# An antibody at the surface of a Peptoniphilus DUF4825 protein

The surface covered by this antibody Fv centered on a helix, with loops and a shorter helix to one side and a strand to the other. It belonged to a DUF4825 domain-containing protein from Peptoniphilus, and it mixed charged and polar side chains with a few hydrophobic ones. None of these antibodies was made or assayed: structures and outcomes alike were computed.

Target sequence: MKKFIPIIFALVLIFSSCKKKEESLYDFKTDFVGDNTRVSQIVSKEAYPKNFETGEIKILSEKEPYGLKIFCKNFEDTEKEDLFKNAATTFALIKNLDNLSYVDADEKEIFSFSRAEVEEGLQKEETSLDKISESQESLENFINK

Starting Fv: VH: QVQLQESGPGLVKPSETLSLTCTVSGFSLTSDLFHWVRQAPGKGLEWLGVINGKGWKLYNTPFTSRLTISVDTSKNQFSLKLSSVTAADTAVYYCARNSIDGIDHWGQGTLVTVSS VL: EIVLTQSPDFQSVTPKEKVTITCRASQSVYNTVHWYQQKPDQSPKLLIKHGSTLQSGIPSRFSGSGSGTDFTLTINSLEAEDAATYYCQQPSSDSFTFGQGTKLEIK

Predicted complex (target, then binder):
Amino acid sequence: MKKFIPIIFALVLIFSSCKKKEESLYDFKTDFVGDNTRVSQIVSKEAYPKNFETGEIKILSEKEPYGLKIFCKNFEDTEKEDLFKNAATTFALIKNLDNLSYVDADEKEIFSFSRAEVEEGLQKEETSLDKISESQESLENFINK
Amino acid sequence: QVQLQESGPGLVKPSETLSLTCTVSGFSLTSDLFHWVRQAPGKGLEWLGVINGKGWKLYNTPFTSRLTISVDTSKNQFSLKLSSVTAADTAVYYCARNSIDGIDHWGQGTLVTVSS
Amino acid sequence: EIVLTQSPDFQSVTPKEKVTITCRASQSVYNTVHWYQQKPDQSPKLLIKHGSTLQSGIPSRFSGSGSGTDFTLTINSLEAEDAATYYCQQPSSDSFTFGQGTKLEIK
């Protein structure tokens, strides 16, 4: 954003005390999968394995168990285990989410995770969704491991 | 400093396609949400749809057959196409940016009149 | 489809008085309702987010409350500059819909 950067630099010079804080992934944490603004931005802002792309989402929030479907492309070289960290991050940030699916363009399930399955995997690594989600630092440490 | 600005023809003939572009500065087109909202003269706000640069998008149900929203991240622009317009599509069209919770930046709006 | 119904559609108001505007959702939208102000010939401006959180730069005479299906915007001591149309909006599930609006005019 070459043209915008000069404008931002000018504003920063004038308004050091008025600068906006950059939004982190943790700032989008929500109690409700039905919160489309936060949920859609969580999915878009996560970093995925090489070549794996996400797009549309479908929220299943009419009744429990609550679900989220993420439409994806370029998944041929991705294994389910490659997405475990993403799934854990998504469950950690969306408190009432029970089931997460990655689906193809025809809505065929490619990979799926349950909250229980992810908690069990995290317990083997001596952590939990609650520990991951307790602060921005805790989330970032988990993602960057 | 203008952060969102609508552009396009102010007059469109019935049955043709309404086409608008929003030029964005100061925000990420790849992860932020960007809306089209319209307002017919003397009427309320009507949400049309939302998009980001990664292909996430959602259209208001009555418009799903006529509306296309697209993004060009290399130009920092997103656009609206509404096909088969009638006089009922006459409105001020706003482009807007959604922060973490609400729509906190709006363009000035552009009036589009559908008339023979 | 989630429908937001505001009340009243129109209110003539006296400065310094308290004004209350309601927004009712056809189904639960949790606490995700936002409120906007639109003055004549201007773009909308965000006032309240997540039902009750005041947007930066908005006067403290504005407040919001509610969750689930029933939400309220309150102006505790109306000023002449508050004459505008007010909209609630929800971003829940598969839509980002607005209420029909409430117009406030000064007596």

H: and L: mark the antibody's heavy and light chains, and unprefixed residues belong to the target. Numbering runs sequentially along each chain rather than following an antibody scheme.

In the starting model, the heavy chain lay against the central helix from N36 to S44, reaching the strand with CDR-H2 and the patch around F28 with CDR-H3. The light chain covered the loop from F32 to D35 and the start of the helix.

## The aromatic patches and the central helix

The first trial, H:I100Y/L:Y30M, gave a far poorer predicted binder than the start. H:I100 had nestled among E23, D27, F28 and R38, while L:Y30 rested on F32. The variant could not be placed reliably. Tyrosine may have crowded the first site, or methionine may have missed an aromatic contact at the second.

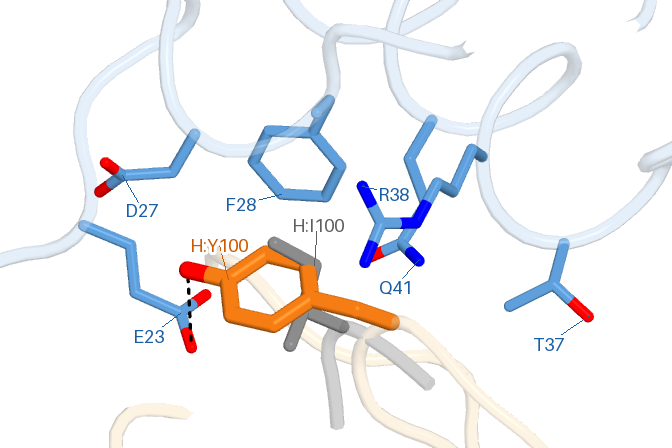
H:I100Y near E23, D27, F28 and R38, with the old side chain in gray, the new one in orange and target residues in blue. These views use one predicted model apiece and draw its polar contacts as dashes; the discussion ignores those that don't recur across predictions.

H:K54G/H:I100T/L:Y30G was also a much poorer predicted binder, again without a dependable pose. The glycines removed the lysine that hydrogen-bonded to the backbone of S44 and the ring that lay against F32. Threonine's effect could not be separated from those losses.

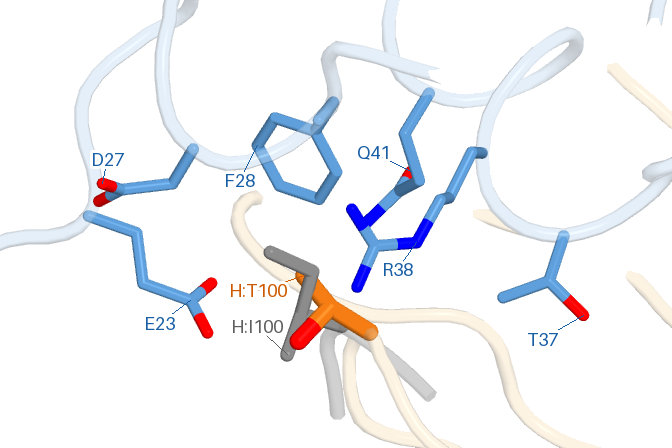
H:I100T beside E23, D27, F28 and R38.

With H:L33V/H:R97H/L:S93T, the Fv became a far poorer predicted binder. H:L33 had leaned on T37 and Q41, H:R97 had only grazed E23, and the backbone of L:S93 had hydrogen-bonded to G34 and N36. No trustworthy complex emerged to show which substitution mattered.

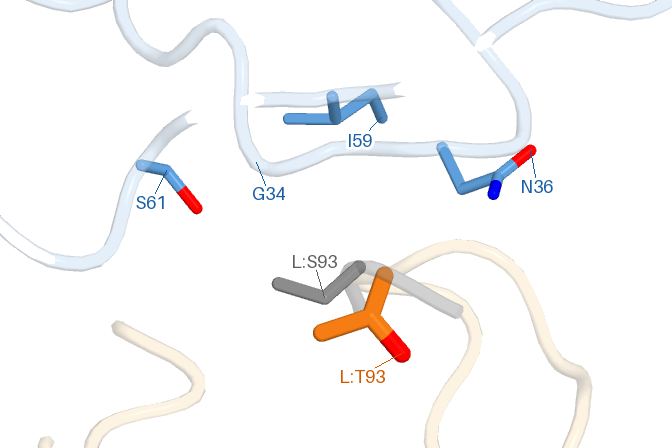
L:S93T with G34, N36, I59 and S61.

H:S31T/L:Y30F made a predicted binder about equal to the start. H:T31 hydrogen-bonded to K45, which serine had scarcely reached, and L:F30 kept F32 while adding G34, S61 and Y66. L:N31 also settled against F32, but L:H50 left R38. The added contacts brought no net gain, and the starting design remained the current lead.

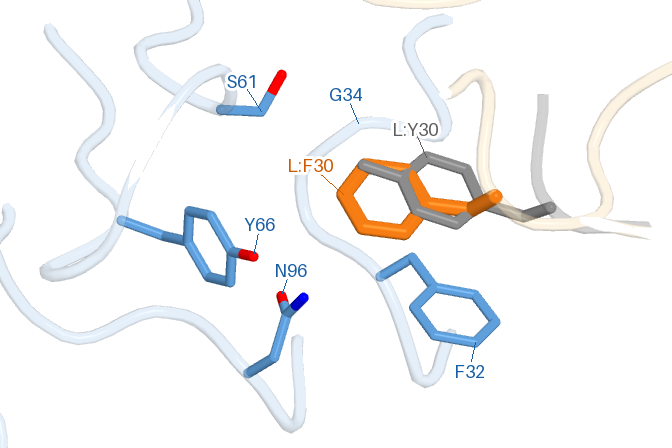
L:Y30F among F32, G34, S61 and Y66.

Next, L:N31V/L:F96A produced a much poorer predicted binder whose position on the target was uncertain. L:N31 had only brushed F32, whereas L:F96 had covered N36 and T37. Losing that ring seemed the likelier cause, although neither substitution was tried alone.

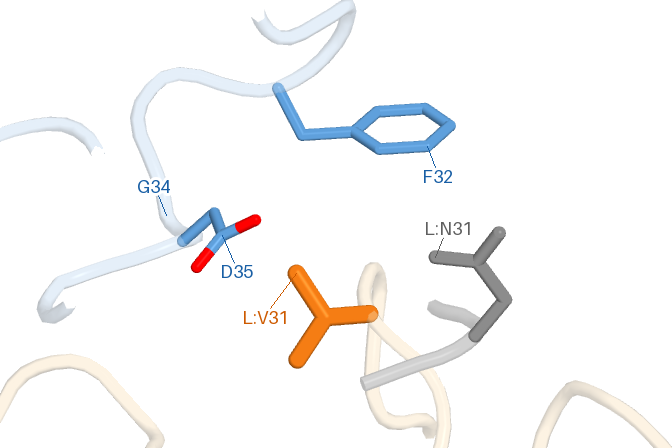
L:N31V, laid onto the earlier design's pose, near F32, G34 and D35.

On its own, H:L33D gave a far poorer predicted binder, with no reliable pose. Leucine had sat against T37 and Q41. Although both are polar, their carbon atoms offer a packing surface, and aspartate probably put a charge there with no opposite charge to compensate.

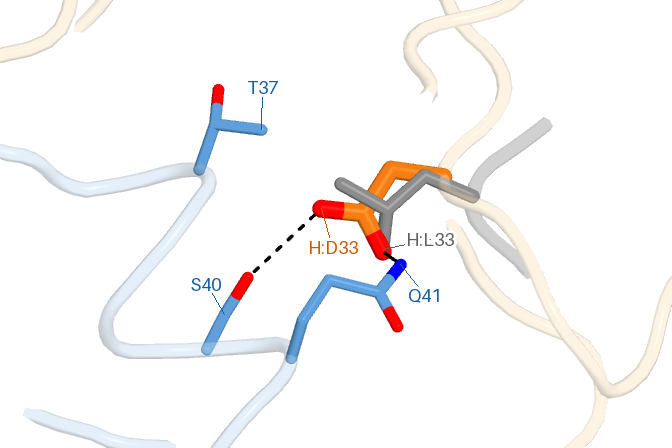
H:L33D facing T37, S40 and Q41.

## CDR-H3 and CDR-L3

H:I100R was neither a better nor a poorer predicted binder. Arginine kept contact with F28 and R38, gave up E23 and hydrogen-bonded to the backbone of D27. It also brought positive charge close to R38, which may have offset the new bond.

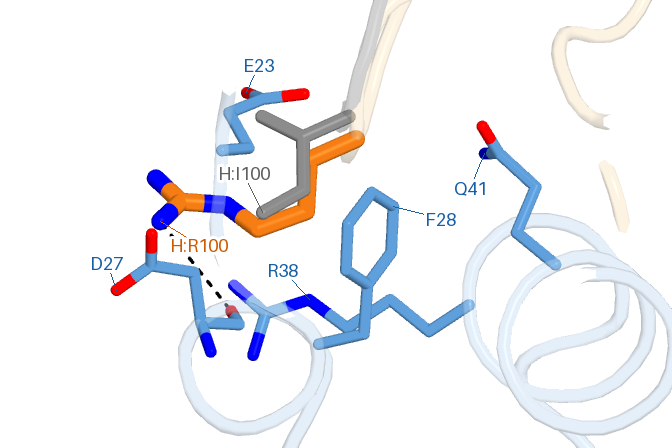
H:I100R near E23, D27, F28 and R38.

L:S93T alone yielded a comparable predicted binder, so the current lead again stayed put. The backbone bonds to G34 and N36 survived, and threonine added a hydrogen bond to S61. Elsewhere, H:R97 paired with E23 and H:W56 slipped off N36. This tolerance suggested that the earlier triple had suffered from H:L33V, H:R97H or the combination.

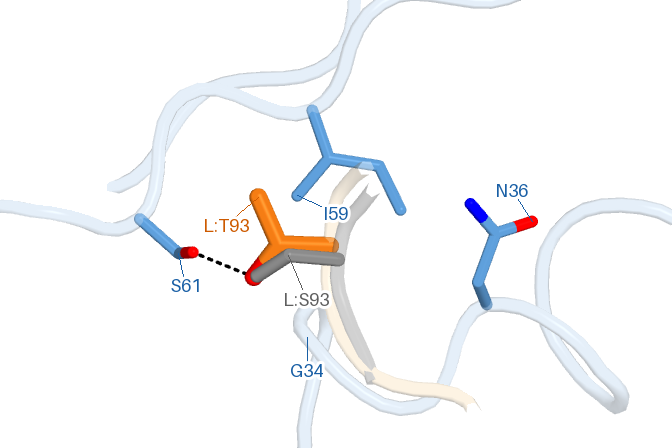
L:S93T beside G34, N36 and S61.

H:S99G made a far better predicted binder and became the current lead. Serine had hardly touched E23, T37 and Q41, but glycine's backbone hydrogen-bonded to Q41. CDR-H1 engaged too: H:S31 met S44 through packing and a backbone hydrogen bond, and H:D32 formed a salt bridge with K45. The light chain lost contacts with D35, N36 and R38. Glycine's small size and backbone freedom plausibly let the heavy chain settle more closely on the helix.

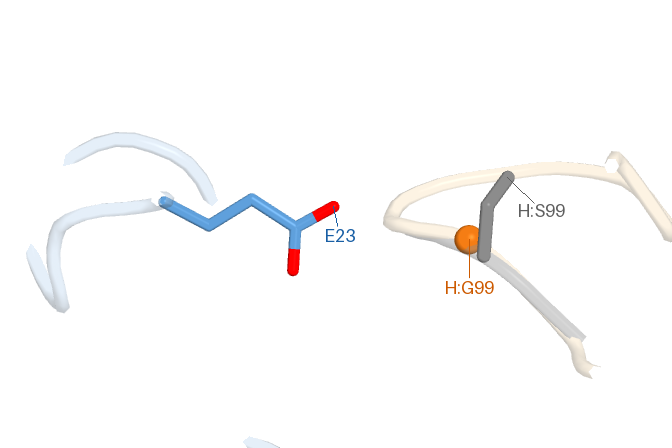
H:S99G shown with E23.

## The strand and the charged pair D35 and R38

Against this lead, H:W56F/L:Y30G/L:P91E was a poorer predicted binder. H:F56 kept S40 and I57 but lost E56, and L:G30 no longer reached F32. L:E91 hydrogen-bonded to T37, which proline had only skimmed, yet placed its negative charge near D35. H:N52 replaced H:S31 as a hydrogen-bond partner of S44. Lost packing and repulsion could both have contributed.

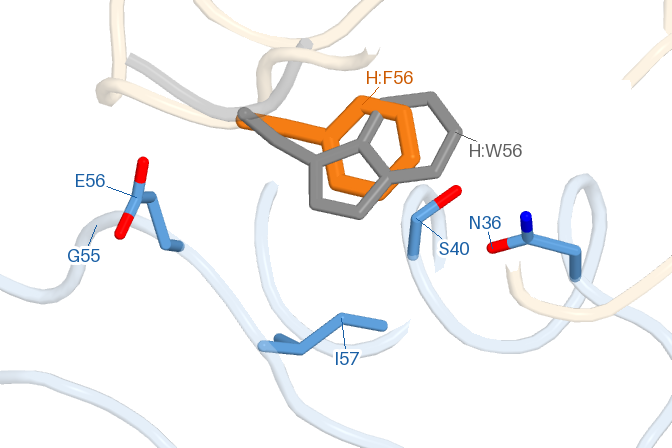
H:W56F near S40, E56 and I57.

Lengthening an acidic side chain with H:D101E gave a poorer predicted binder. Glutamate preserved the salt bridge with R38, added packing against it and no longer sat close to D35. These contacts did not explain the decline.

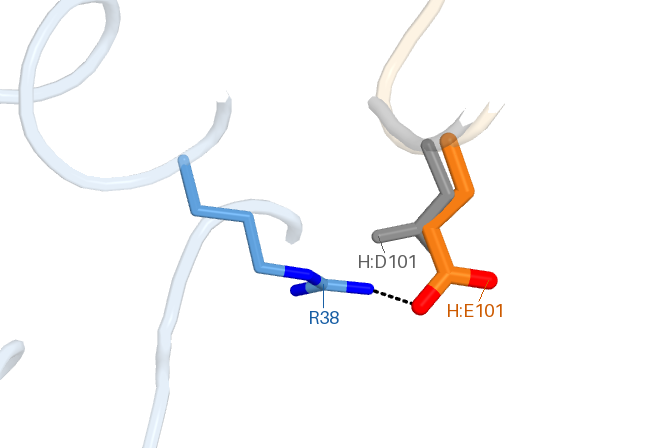
H:D101E opposite R38.

The pair H:W56Y/L:H50R gave a better predicted binder and was carried forward. Tyrosine kept a ring on S40 and I57 and hydrogen-bonded to N36, while H:K57 took over contact with E56. Where histidine had been marginal, L:R50 formed a salt bridge with D35, though it also lay against the like-charged R38. L:T32 returned to D35, and S44 bonded to H:N52 instead of H:S31 and H:K54. Either substitution, or both, could have supplied the gain.

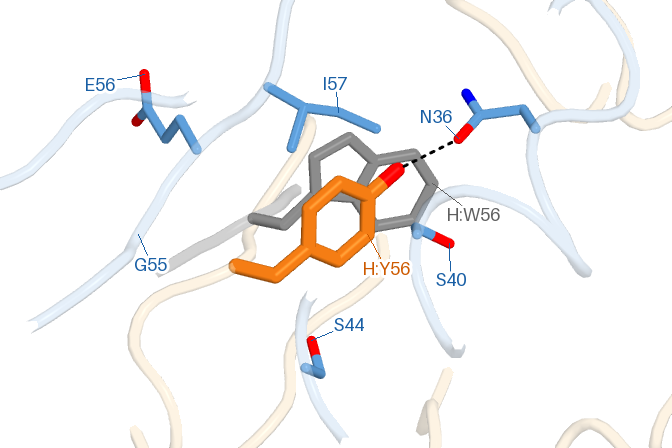
H:W56Y among N36, S40, E56 and I57.

## The F28 patch and the start of the helix

H:N98A/H:I100T/L:P91S was a better predicted binder and took over as the current lead. H:A98 stayed at the fringe of Q41, much as asparagine had. H:T100 retained E23, D27 and F28 but released R38, and L:S91 exchanged proline's contact with T37 for a backbone-to-backbone hydrogen bond with N36. Threonine's branched, partly polar side chain may have suited this acidic and aromatic patch, but the credit belonged to the trio.

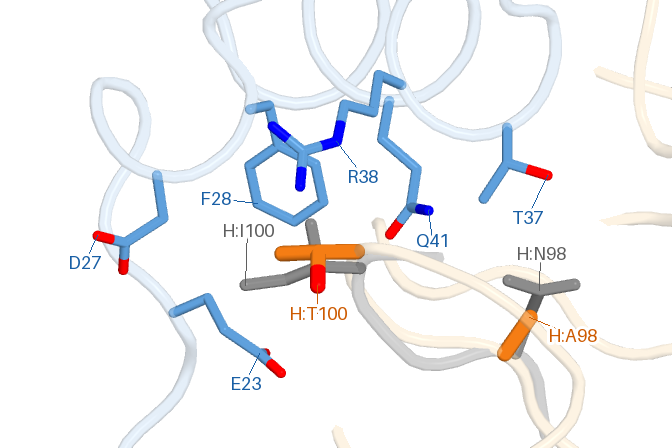
H:I100T and H:N98A near E23, D27, F28, R38 and Q41.

H:S28G/L:S91P/L:S93D came out as a similar predicted binder and was not kept. Heavy position 28 made no lasting target contact before or after. The restored L:P91 retained the backbone bond with N36, so that bond did not require serine. L:D93 kept its backbone bonds and added a hydrogen bond to S61. Elsewhere, H:D32 lost its salt bridge with K45, while H:D101 moved clear of D35.

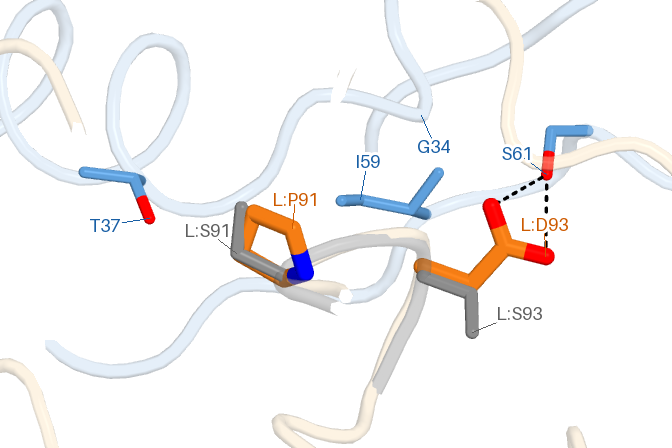
L:S93D and L:S91P with G34, T37, I59 and S61.

H:T100N left the Fv a poorer predicted binder than the current lead. Asparagine stayed on F28, reached R38 and hydrogen-bonded to the backbone of D27, while its own backbone bonded to R38. However, it gave up threonine's packing against E23 and D27, which may have been worth more in this setting.

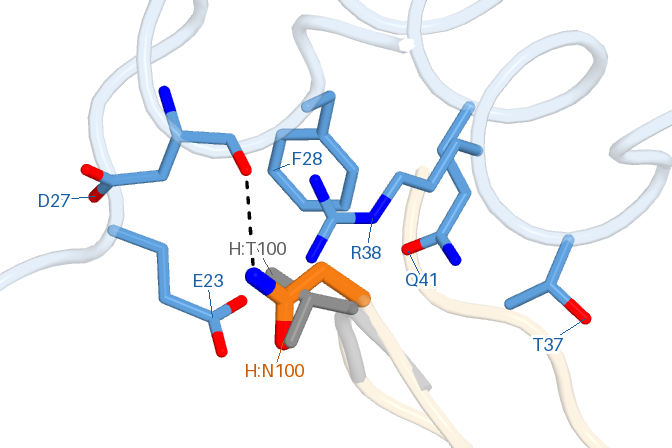
H:T100N beside E23, D27, F28 and R38.

## The whole interface

The best design carried H:W56Y/H:N98A/H:S99G/H:I100T/L:H50R/L:P91S. It was a far better predicted binder than the start, with a confidently modelled interface.

Final Fv: VH: QVQLQESGPGLVKPSETLSLTCTVSGFSLTSDLFHWVRQAPGKGLEWLGVINGKGYKLYNTPFTSRLTISVDTSKNQFSLKLSSVTAADTAVYYCARAGTDGIDHWGQGTLVTVSS VL: EIVLTQSPDFQSVTPKEKVTITCRASQSVYNTVHWYQQKPDQSPKLLIKRGSTLQSGIPSRFSGSGSGTDFTLTINSLEAEDAATYYCQQSSSDSFTFGQGTKLEIK

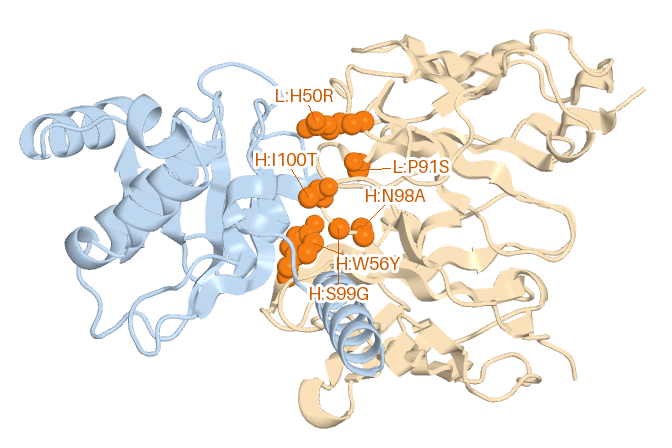
The final complex, with the target in pale blue, the binder in pale orange and side chains that differ from the start as orange spheres.

Along the central helix, the predictions favored glycine at H:99, the clearest single gain, with its backbone bonded to Q41. They preferred leucine to aspartate at H:33 against T37 and Q41, and aspartate to glutamate at H:101 opposite R38. At H:100, isoleucine and threonine both fitted the F28 patch, arginine matched isoleucine, and asparagine fell short of threonine.

Tyrosine at H:56, with a ring for S40 and I57 and a hydroxyl for N36, was favored together with arginine at L:50, although the latter's salt bridge with D35 was absent from the final model. CDR-L3 held G34 and N36 largely through backbone bonds, which probably explained the tolerance at L:93.

The predictions argued against an acid at H:33 and, less firmly because the evidence came from combined substitutions, against stripping the rings from L:30 and L:96 or placing glutamate at L:91 near D35. They favored preserving close packing, since an extra hydrogen bond often failed to make a better predicted binder.